# Antibody variants against S-(hydroxymethyl)glutathione dehydrogenase

This site on S-(hydroxymethyl)glutathione dehydrogenase from Enterobacterales posed a mixed chemical problem: hydrophobic side chains on helices lay beside polar loops from both ends of the sequence, which may represent a single domain. All structures and outcomes here were predicted, without support from measured affinities.

Target sequence: MHISFNLFLFKKAIEEELNIVEWNPNTEQLGEMRNEILKLNGDEDISEVEKIVFSIYKKPIKQMIFNGLDTSRASSLLAKINALPNKK

Starting antibody Fv: VH: QVQLQQSGPRLVRPSQTLSLTCAISGDSITDSKYLWSWIRQSPSRGLEWLGRTYYFQQWNNDYAVSVKSRITVNPDTSRNQFTLQLNSVTPEDTALYYCARFNVLDNEEYFDYWGQGTLVTVSS VL: QSALTQPASVSGSPGQSITISCTGTSSDDDYEMLVSWYQQHPDKAPKVLLYDNSKRASGVSSRFSGSKSGNTASLTISGLQAEDQADYHCSSRADDTTQVFGGGTKLTVL

Predicted complex (target, then binder):
Amino acid sequence: MHISFNLFLFKKAIEEELNIVEWNPNTEQLGEMRNEILKLNGDEDISEVEKIVFSIYKKPIKQMIFNGLDTSRASSLLAKINALPNKK
Amino acid sequence: QVQLQQSGPRLVRPSQTLSLTCAISGDSITDSKYLWSWIRQSPSRGLEWLGRTYYFQQWNNDYAVSVKSRITVNPDTSRNQFTLQLNSVTPEDTALYYCARFNVLDNEEYFDYWGQGTLVTVSS
Amino acid sequence: QSALTQPASVSGSPGQSITISCTGTSSDDDYEMLVSWYQQHPDKAPKVLLYDNSKRASGVSSRFSGSKSGNTASLTISGLQAEDQADYHCSSRADDTTQVFGGGTKLTVL
């Protein structure tokens, strides 16, 4: 299923931040994820982003697990989302 | 006004590398709303999308499967231009080459500005 | 879509309406095809007419309209004029990262 290029870039940003290796979200799911993530302050632990993503996708997601602690914050992802090409 | 101005040699021998340059005025090559593309046209195959470069977080490239092993598209931010390199050319690479800007702003996806075209002949 | 099929040529008389088709592969039933259309006069670069199947680019006459049904997009030119004689190309995404063009259609105005 092809999605707009804007949502494709968002999907890649999510995959990078959450280490996702296999999933197939549709346009509606990706749009909803983006809208919910944009409500975050940026101070949140990356696990808050995962909760949003998993609650919307509602299917198993295969992730590459690194040994040890992921201390990423939502701000890294928010910066990528705010750089996406959109009007205004 | 955005303009794309092409340059490069018009005759290339078989097995050599085809190199073309597209200079951008009125816009920045780092503007993430745009993908900087190469397209060629021949009577036998019509318009053929070759590949692109664009900036999002880092420089990215995408290439058509048919040329993926031979193509490189490189940005030059200091000169606000991008280049096409197509290695190991044959006479089947003879075509009119265009650079074009691909708009991706808010899902409005289309080629909005094109260079003037460069007819490249690959011949002995 | 790995290929887009267009008729090689179409013709019409001034004042008539004509339609040019652009068909993706039939094996992609789960695929939302989003097509842009380009007009190309001899010795000129292509110029965008429509995007997103049916939306007109800025400054494009309302005589140009577009639609899609299944994996076939259509460009319709109403009130055909002599200056509409040109080549017409469709384009769509080939996958998440690449584009493809149709083979092109030569419109002759008789």

The prefixes H: and L: mark heavy- and light-chain residues, numbered sequentially along each chain; target residues have no prefix. Each design was built from and compared with the template, the best design up to that point.

## 1. H:E109D and L:R93K

In the starting antibody, H:E109 hydrogen-bonded to the backbone of F5, and L:R93 to that of I3. With both shortened, the design ranked far better and became the template. Both bonds persisted, while H:D109 added packing against S4, and L:K93 both packed against and hydrogen-bonded to H2. A closer fit with unchanged charges probably helped, although either substitution could have been responsible.

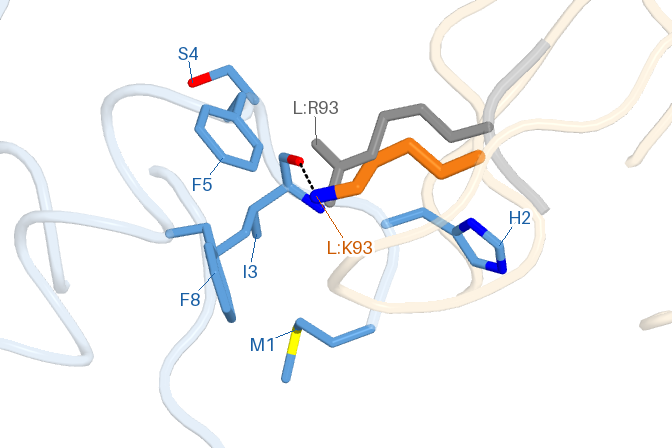
L:R93K is shown with M1 through F5 and F8, with the old side chain gray, the new one orange and target residues blue. In every panel, a dashed line is a polar contact in that particular model; the discussion ignores those that don't recur across predictions.

## 2. H:N107D and H:D109E

Both CDR-H3 residues touched S4, and H:D109 also bonded to the F5 backbone. The predicted effect was positive, and both substitutions were carried forward. H:D107 kept the hydrogen bond to S4 and added bonds to N6, including its backbone; the restored H:E109 still held F5. A carboxylate plausibly suited the hydrogen-bond donors at the start of this helix, though its contribution was not isolated.

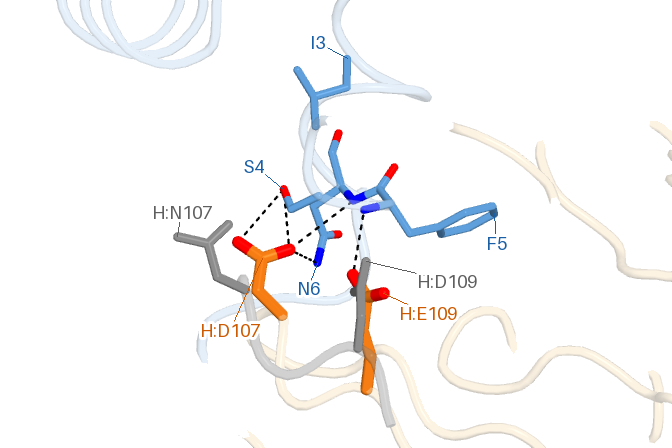
H:N107D and H:D109E are shown with I3, S4, F5 and N6.

## 3. H:L35I and H:V104I

H:L35 and H:V104 both lay against F5, with the valine also contacting P85 and N6. The design ranked worse. Both isoleucines preserved these contacts, but H:D107 lost part of its hold on N6 while CDR-H2 gained contacts. These mixed changes offered no clear explanation.

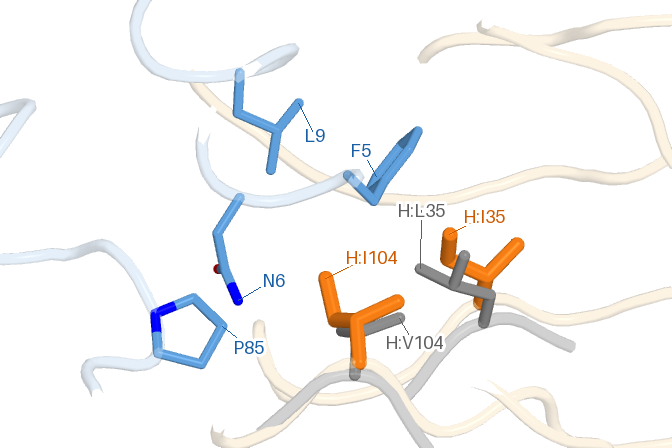
H:L35I and H:V104I appear beside F5, N6, L9 and P85.

## 4. H:L35I and H:D106S

H:L35 touched F5, while H:D106 ran along P85, N86 and K87. The ranking was essentially unchanged, so the template stayed. H:I35 still met F5, and H:S106 bonded to the backbone of P85 and N86. Main-chain pairing, which serine can also provide, may have cushioned the loss of charge.

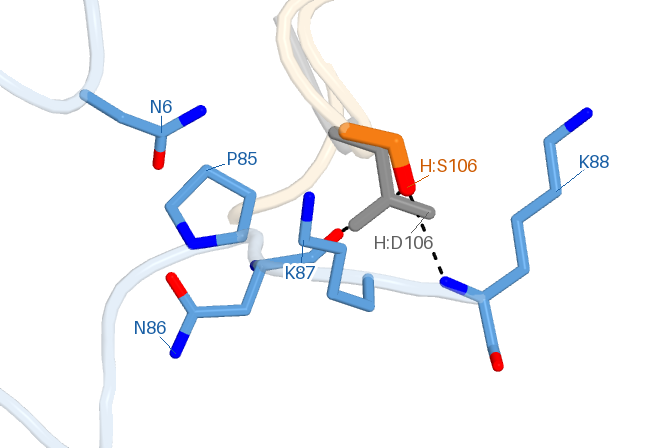
H:D106S is drawn with N6 and P85 through K88.

## 5. L:K93N and L:D96K

In CDR-L3, L:K93 rested against H2 and S4, and L:D96 touched F8 and bonded to the I3 backbone. The predicted effect was strongly negative. No reliable pose emerged, leaving the new contacts unknown. Removing one charge and reversing another may have disrupted recognition of the target's N-terminus.

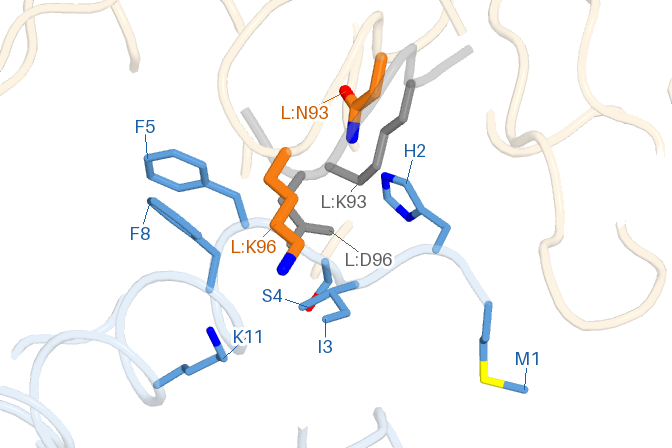
L:K93N and L:D96K are shown with M1 through F5, F8 and K11.

## 6. H:K33S and H:Q57W

H:K33 only grazed P85, and H:Q57 scarcely reached K80 and A83. This design ranked better and became the template. H:S33 remained peripheral, whereas H:W57 lay across A79, K80 and A83. A broad indole suits alanine methyl groups and the aliphatic stem of lysine, a likely source of the gain, although the serine may also have contributed.

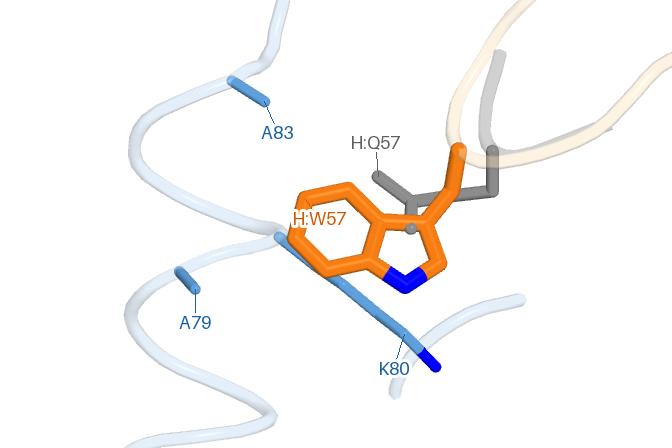
H:Q57W appears beside A79, K80 and A83.

## 7. H:Y54L and H:E109R

H:Y54 packed against F5, whose backbone was bonded to H:E109. The design ranked far worse, and its complex could not be modelled with confidence. Arginine cannot replace a carboxylate as a hydrogen-bond acceptor, and leucine lacks an aromatic face; either change could have unsettled F5.

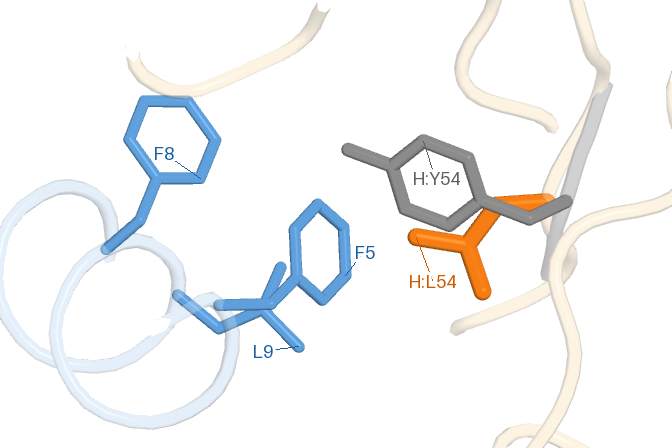
H:Y54L is laid onto the template's pose, with F5, F8 and L9.

## 8. H:V104I and H:L105R

H:V104 contacted F5 and N6, and its neighbor H:L105 leaned on P85. The predicted effect was neutral, and neither substitution was kept. H:I104 gained contact with P85 as H:R105 largely withdrew from it, so the changes may have offset each other.

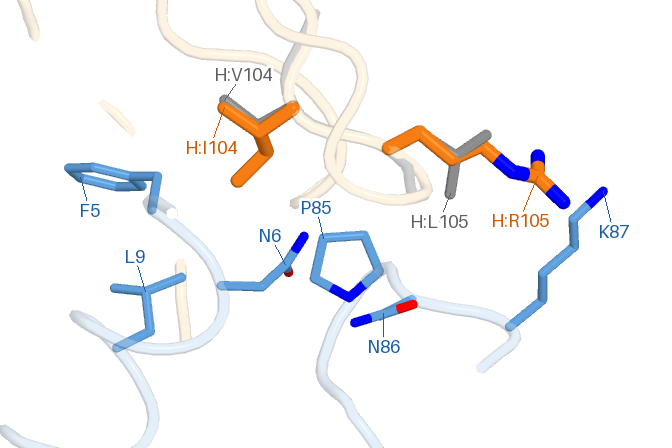
H:V104I and H:L105R are drawn with F5, N6, L9 and P85 through K87.

## 9. L:D29G and L:D96E

L:D29 brushed H2, while L:D96 engaged F8 and the I3 backbone. The design ranked level with the template, which was retained. L:G29 made no lasting contact, and L:E96 stayed on F8 but exchanged the backbone bond for a salt bridge to K11, possibly an even trade.

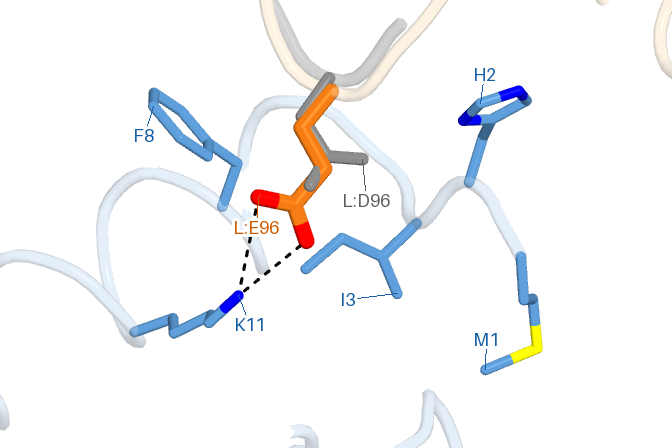
L:D96E is shown with M1, H2, I3, F8 and K11.

## 10. H:S32T and L:D96E

H:S32 made marginal contact with P85; L:D96 again started on I3 and F8. Here the predicted effect was negative. H:T32 bonded to the A83 backbone and L:E96 reached K11, but H:D106 lost K88. Since the glutamate was tolerated in design 9, threonine was the likelier cause, despite its new hydrogen bond.

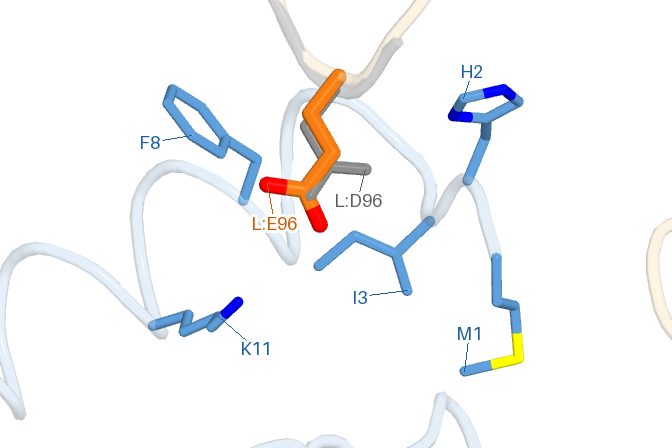
L:D96E appears beside M1, H2, I3, F8 and K11.

## 11. H:S32G and H:D106I

H:S32 sat at the edge of P85, and H:D106 bonded to the backbones of P85, K87 and K88. The pair ranked far worse. H:I106 touched N6 and N86 but made none of those bonds, and neighboring bonds to S4 and N6 also disappeared. A branched hydrocarbon probably fitted this polar loop poorly, though glycine might also have loosened CDR-H1.

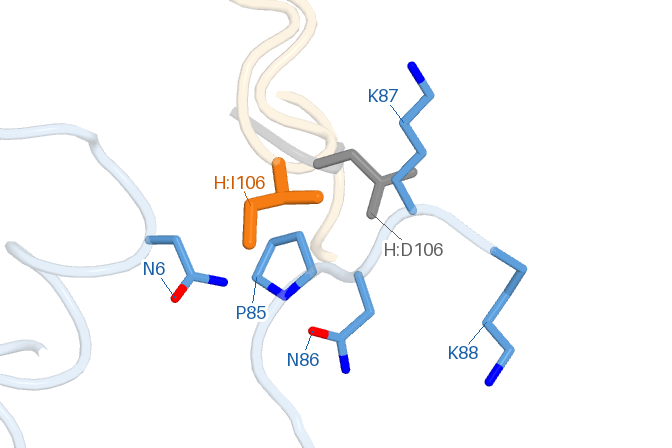
H:D106I is drawn with N6 and P85 through K88.

## 12. H:Y54V and H:F56E

These CDR-H2 aromatics covered a hydrophobic patch, H:Y54 on F5 and H:F56 on L9, A83 and L84. Replacing them had a large negative predicted effect. H:V54 hardly reached F5, and H:E56 met F5 and L9 but left A83 and L84. Lost packing and a charge placed against nonpolar surface were both plausible costs.

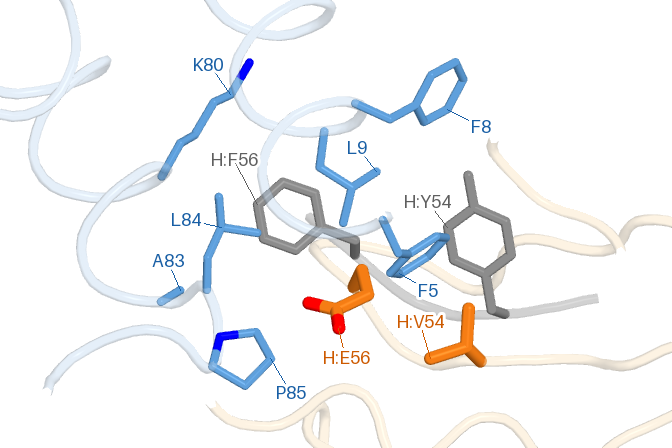
H:Y54V and H:F56E are shown with F5, F8, L9, K80 and A83 through P85.

## 13. H:Y54F and H:F56L

H:Y54 again began on F5, with H:F56 bridging L9, A83 and L84. The design ranked far worse. H:F54 retained F5, but H:L56 missed L84, and contacts with A79 and K88 were lost elsewhere. Hydrophobicity alone seemed insufficient: the tyrosine hydroxyl, the reach of H:F56, or both may have mattered.

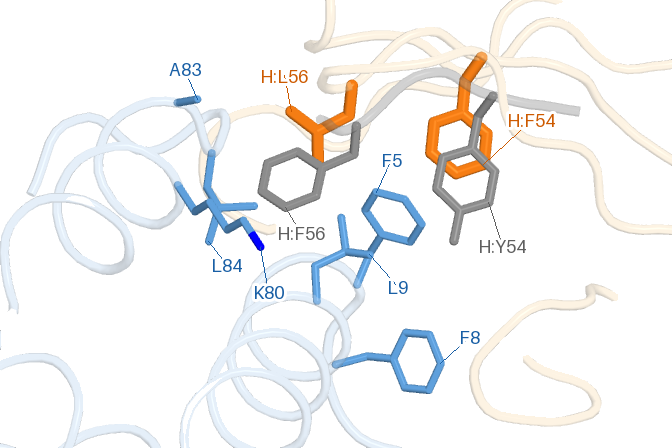
H:Y54F and H:F56L appear beside F5, F8, L9, K80, A83 and L84.

## 14. H:Y54L and L:T97V

H:Y54 and L:T97 rested on F5 and F8, respectively. The predicted effect was strongly negative. Both contacts survived and H:L54 added L9, but H:W57 lost A83 and H:D106 lost K88. Every replacement of H:Y54 had fared badly, suggesting that tyrosine helped position the interface, although none was tested alone.

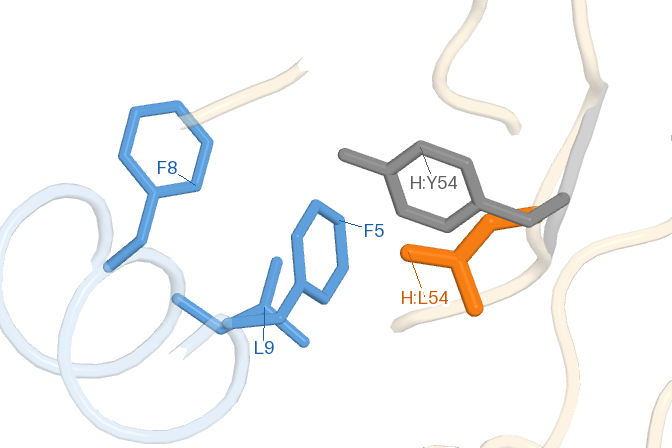
H:Y54L is drawn with F5, F8 and L9.

## 15. H:W57Q and H:D107Y

H:W57 covered A79, K80 and A83, and H:D107 hydrogen-bonded to S4 and N6. The design ranked worse. H:Q57 kept only K80, while H:Y107 packed against S4, N6 and L7 and bonded to R34 instead. The new contacts apparently did not repay the lost helix coverage and hydrogen bonds.

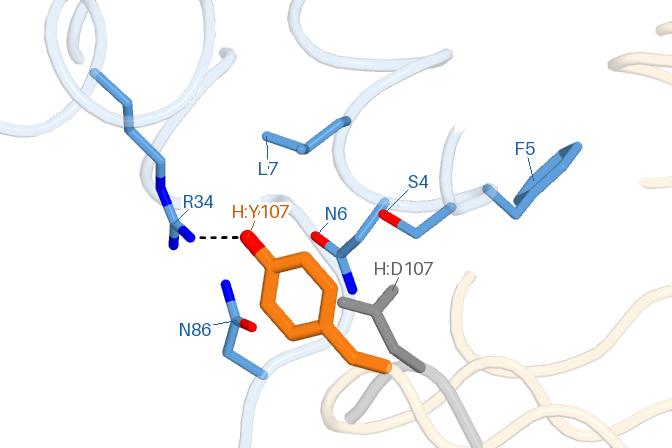
H:D107Y is shown with S4 through L7, R34 and N86.

## 16. H:D107A and L:D95I

H:D107 held S4 and N6, whereas L:D95 only skimmed H2. The result ranked far worse. H:A107 had no stable contact, H:V104 lost its bond to N6, and L:I95 merely brushed I3. Loss of the polar network around N6 was the likeliest reason, though a cost from isoleucine could not be excluded.

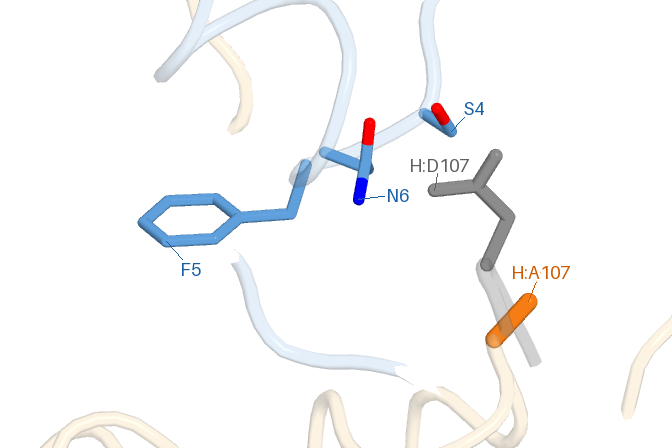
H:D107A appears beside S4, F5 and N6.

## 17. L:E32G and L:D95N

Both acidic residues made only glancing contact with H2. The predicted effect was negligible, and the template stood. L:G32 had no persistent contact and L:N95 remained marginal, suggesting that neither charge contributed much.

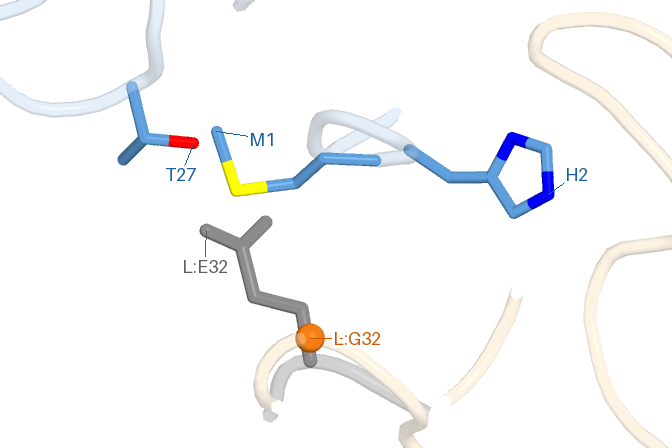
L:E32G is drawn with M1, H2 and T27.

## The final design and the target's preferences

Design 6 was the best overall, ranking far better than the start with a confidently predicted interface. It carried H:K33S, H:Q57W, H:N107D and L:R93K.

Final sequence: VH: QVQLQQSGPRLVRPSQTLSLTCAISGDSITDSSYLWSWIRQSPSRGLEWLGRTYYFWQWNNDYAVSVKSRITVNPDTSRNQFTLQLNSVTPEDTALYYCARFNVLDDEEYFDYWGQGTLVTVSS VL: QSALTQPASVSGSPGQSITISCTGTSSDDDYEMLVSWYQQHPDKAPKVLLYDNSKRASGVSSRFSGSKSGNTASLTISGLQAEDQADYHCSSKADDTTQVFGGGTKLTVL

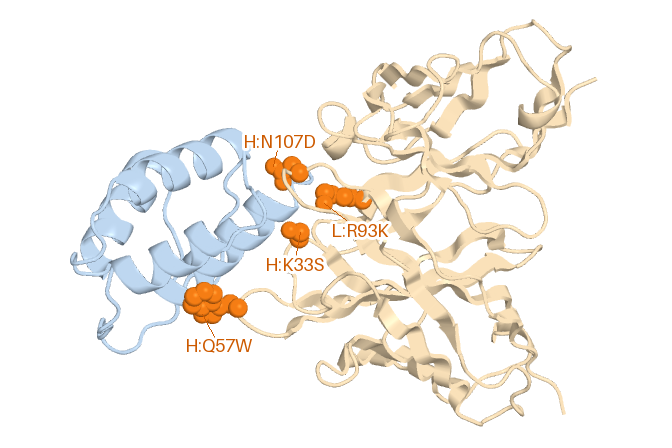
The final complex shows the target in pale blue and the antibody in pale orange, with side chains that differ from the start as orange spheres.

The predictions favored aromatic side chains over the helices: H:Y54 on F5, H:F56 across L9, A83 and L84, and H:W57 along A79, K80 and A83. Aliphatic H:L35 and H:V104 completed the packing around F5.

At the polar edges, they favored CDR-H3 carboxylates: H:D107 at S4 and N6, H:E109 (or aspartate) at the F5 backbone, and H:D106 along the C-terminal loop, where serine was also tolerated. H:E108, never varied, paired with K88. In the light chain, L:K93 met H2, and either acidic residue served at L:D96.

The predictions disfavored designs that removed the CDR-H2 aromatics, put hydrophobic residues at H:D106 or H:D107, or reversed the charge at H:E109 or L:D96. Because substitutions came in pairs, these preferences at individual positions remained inferences.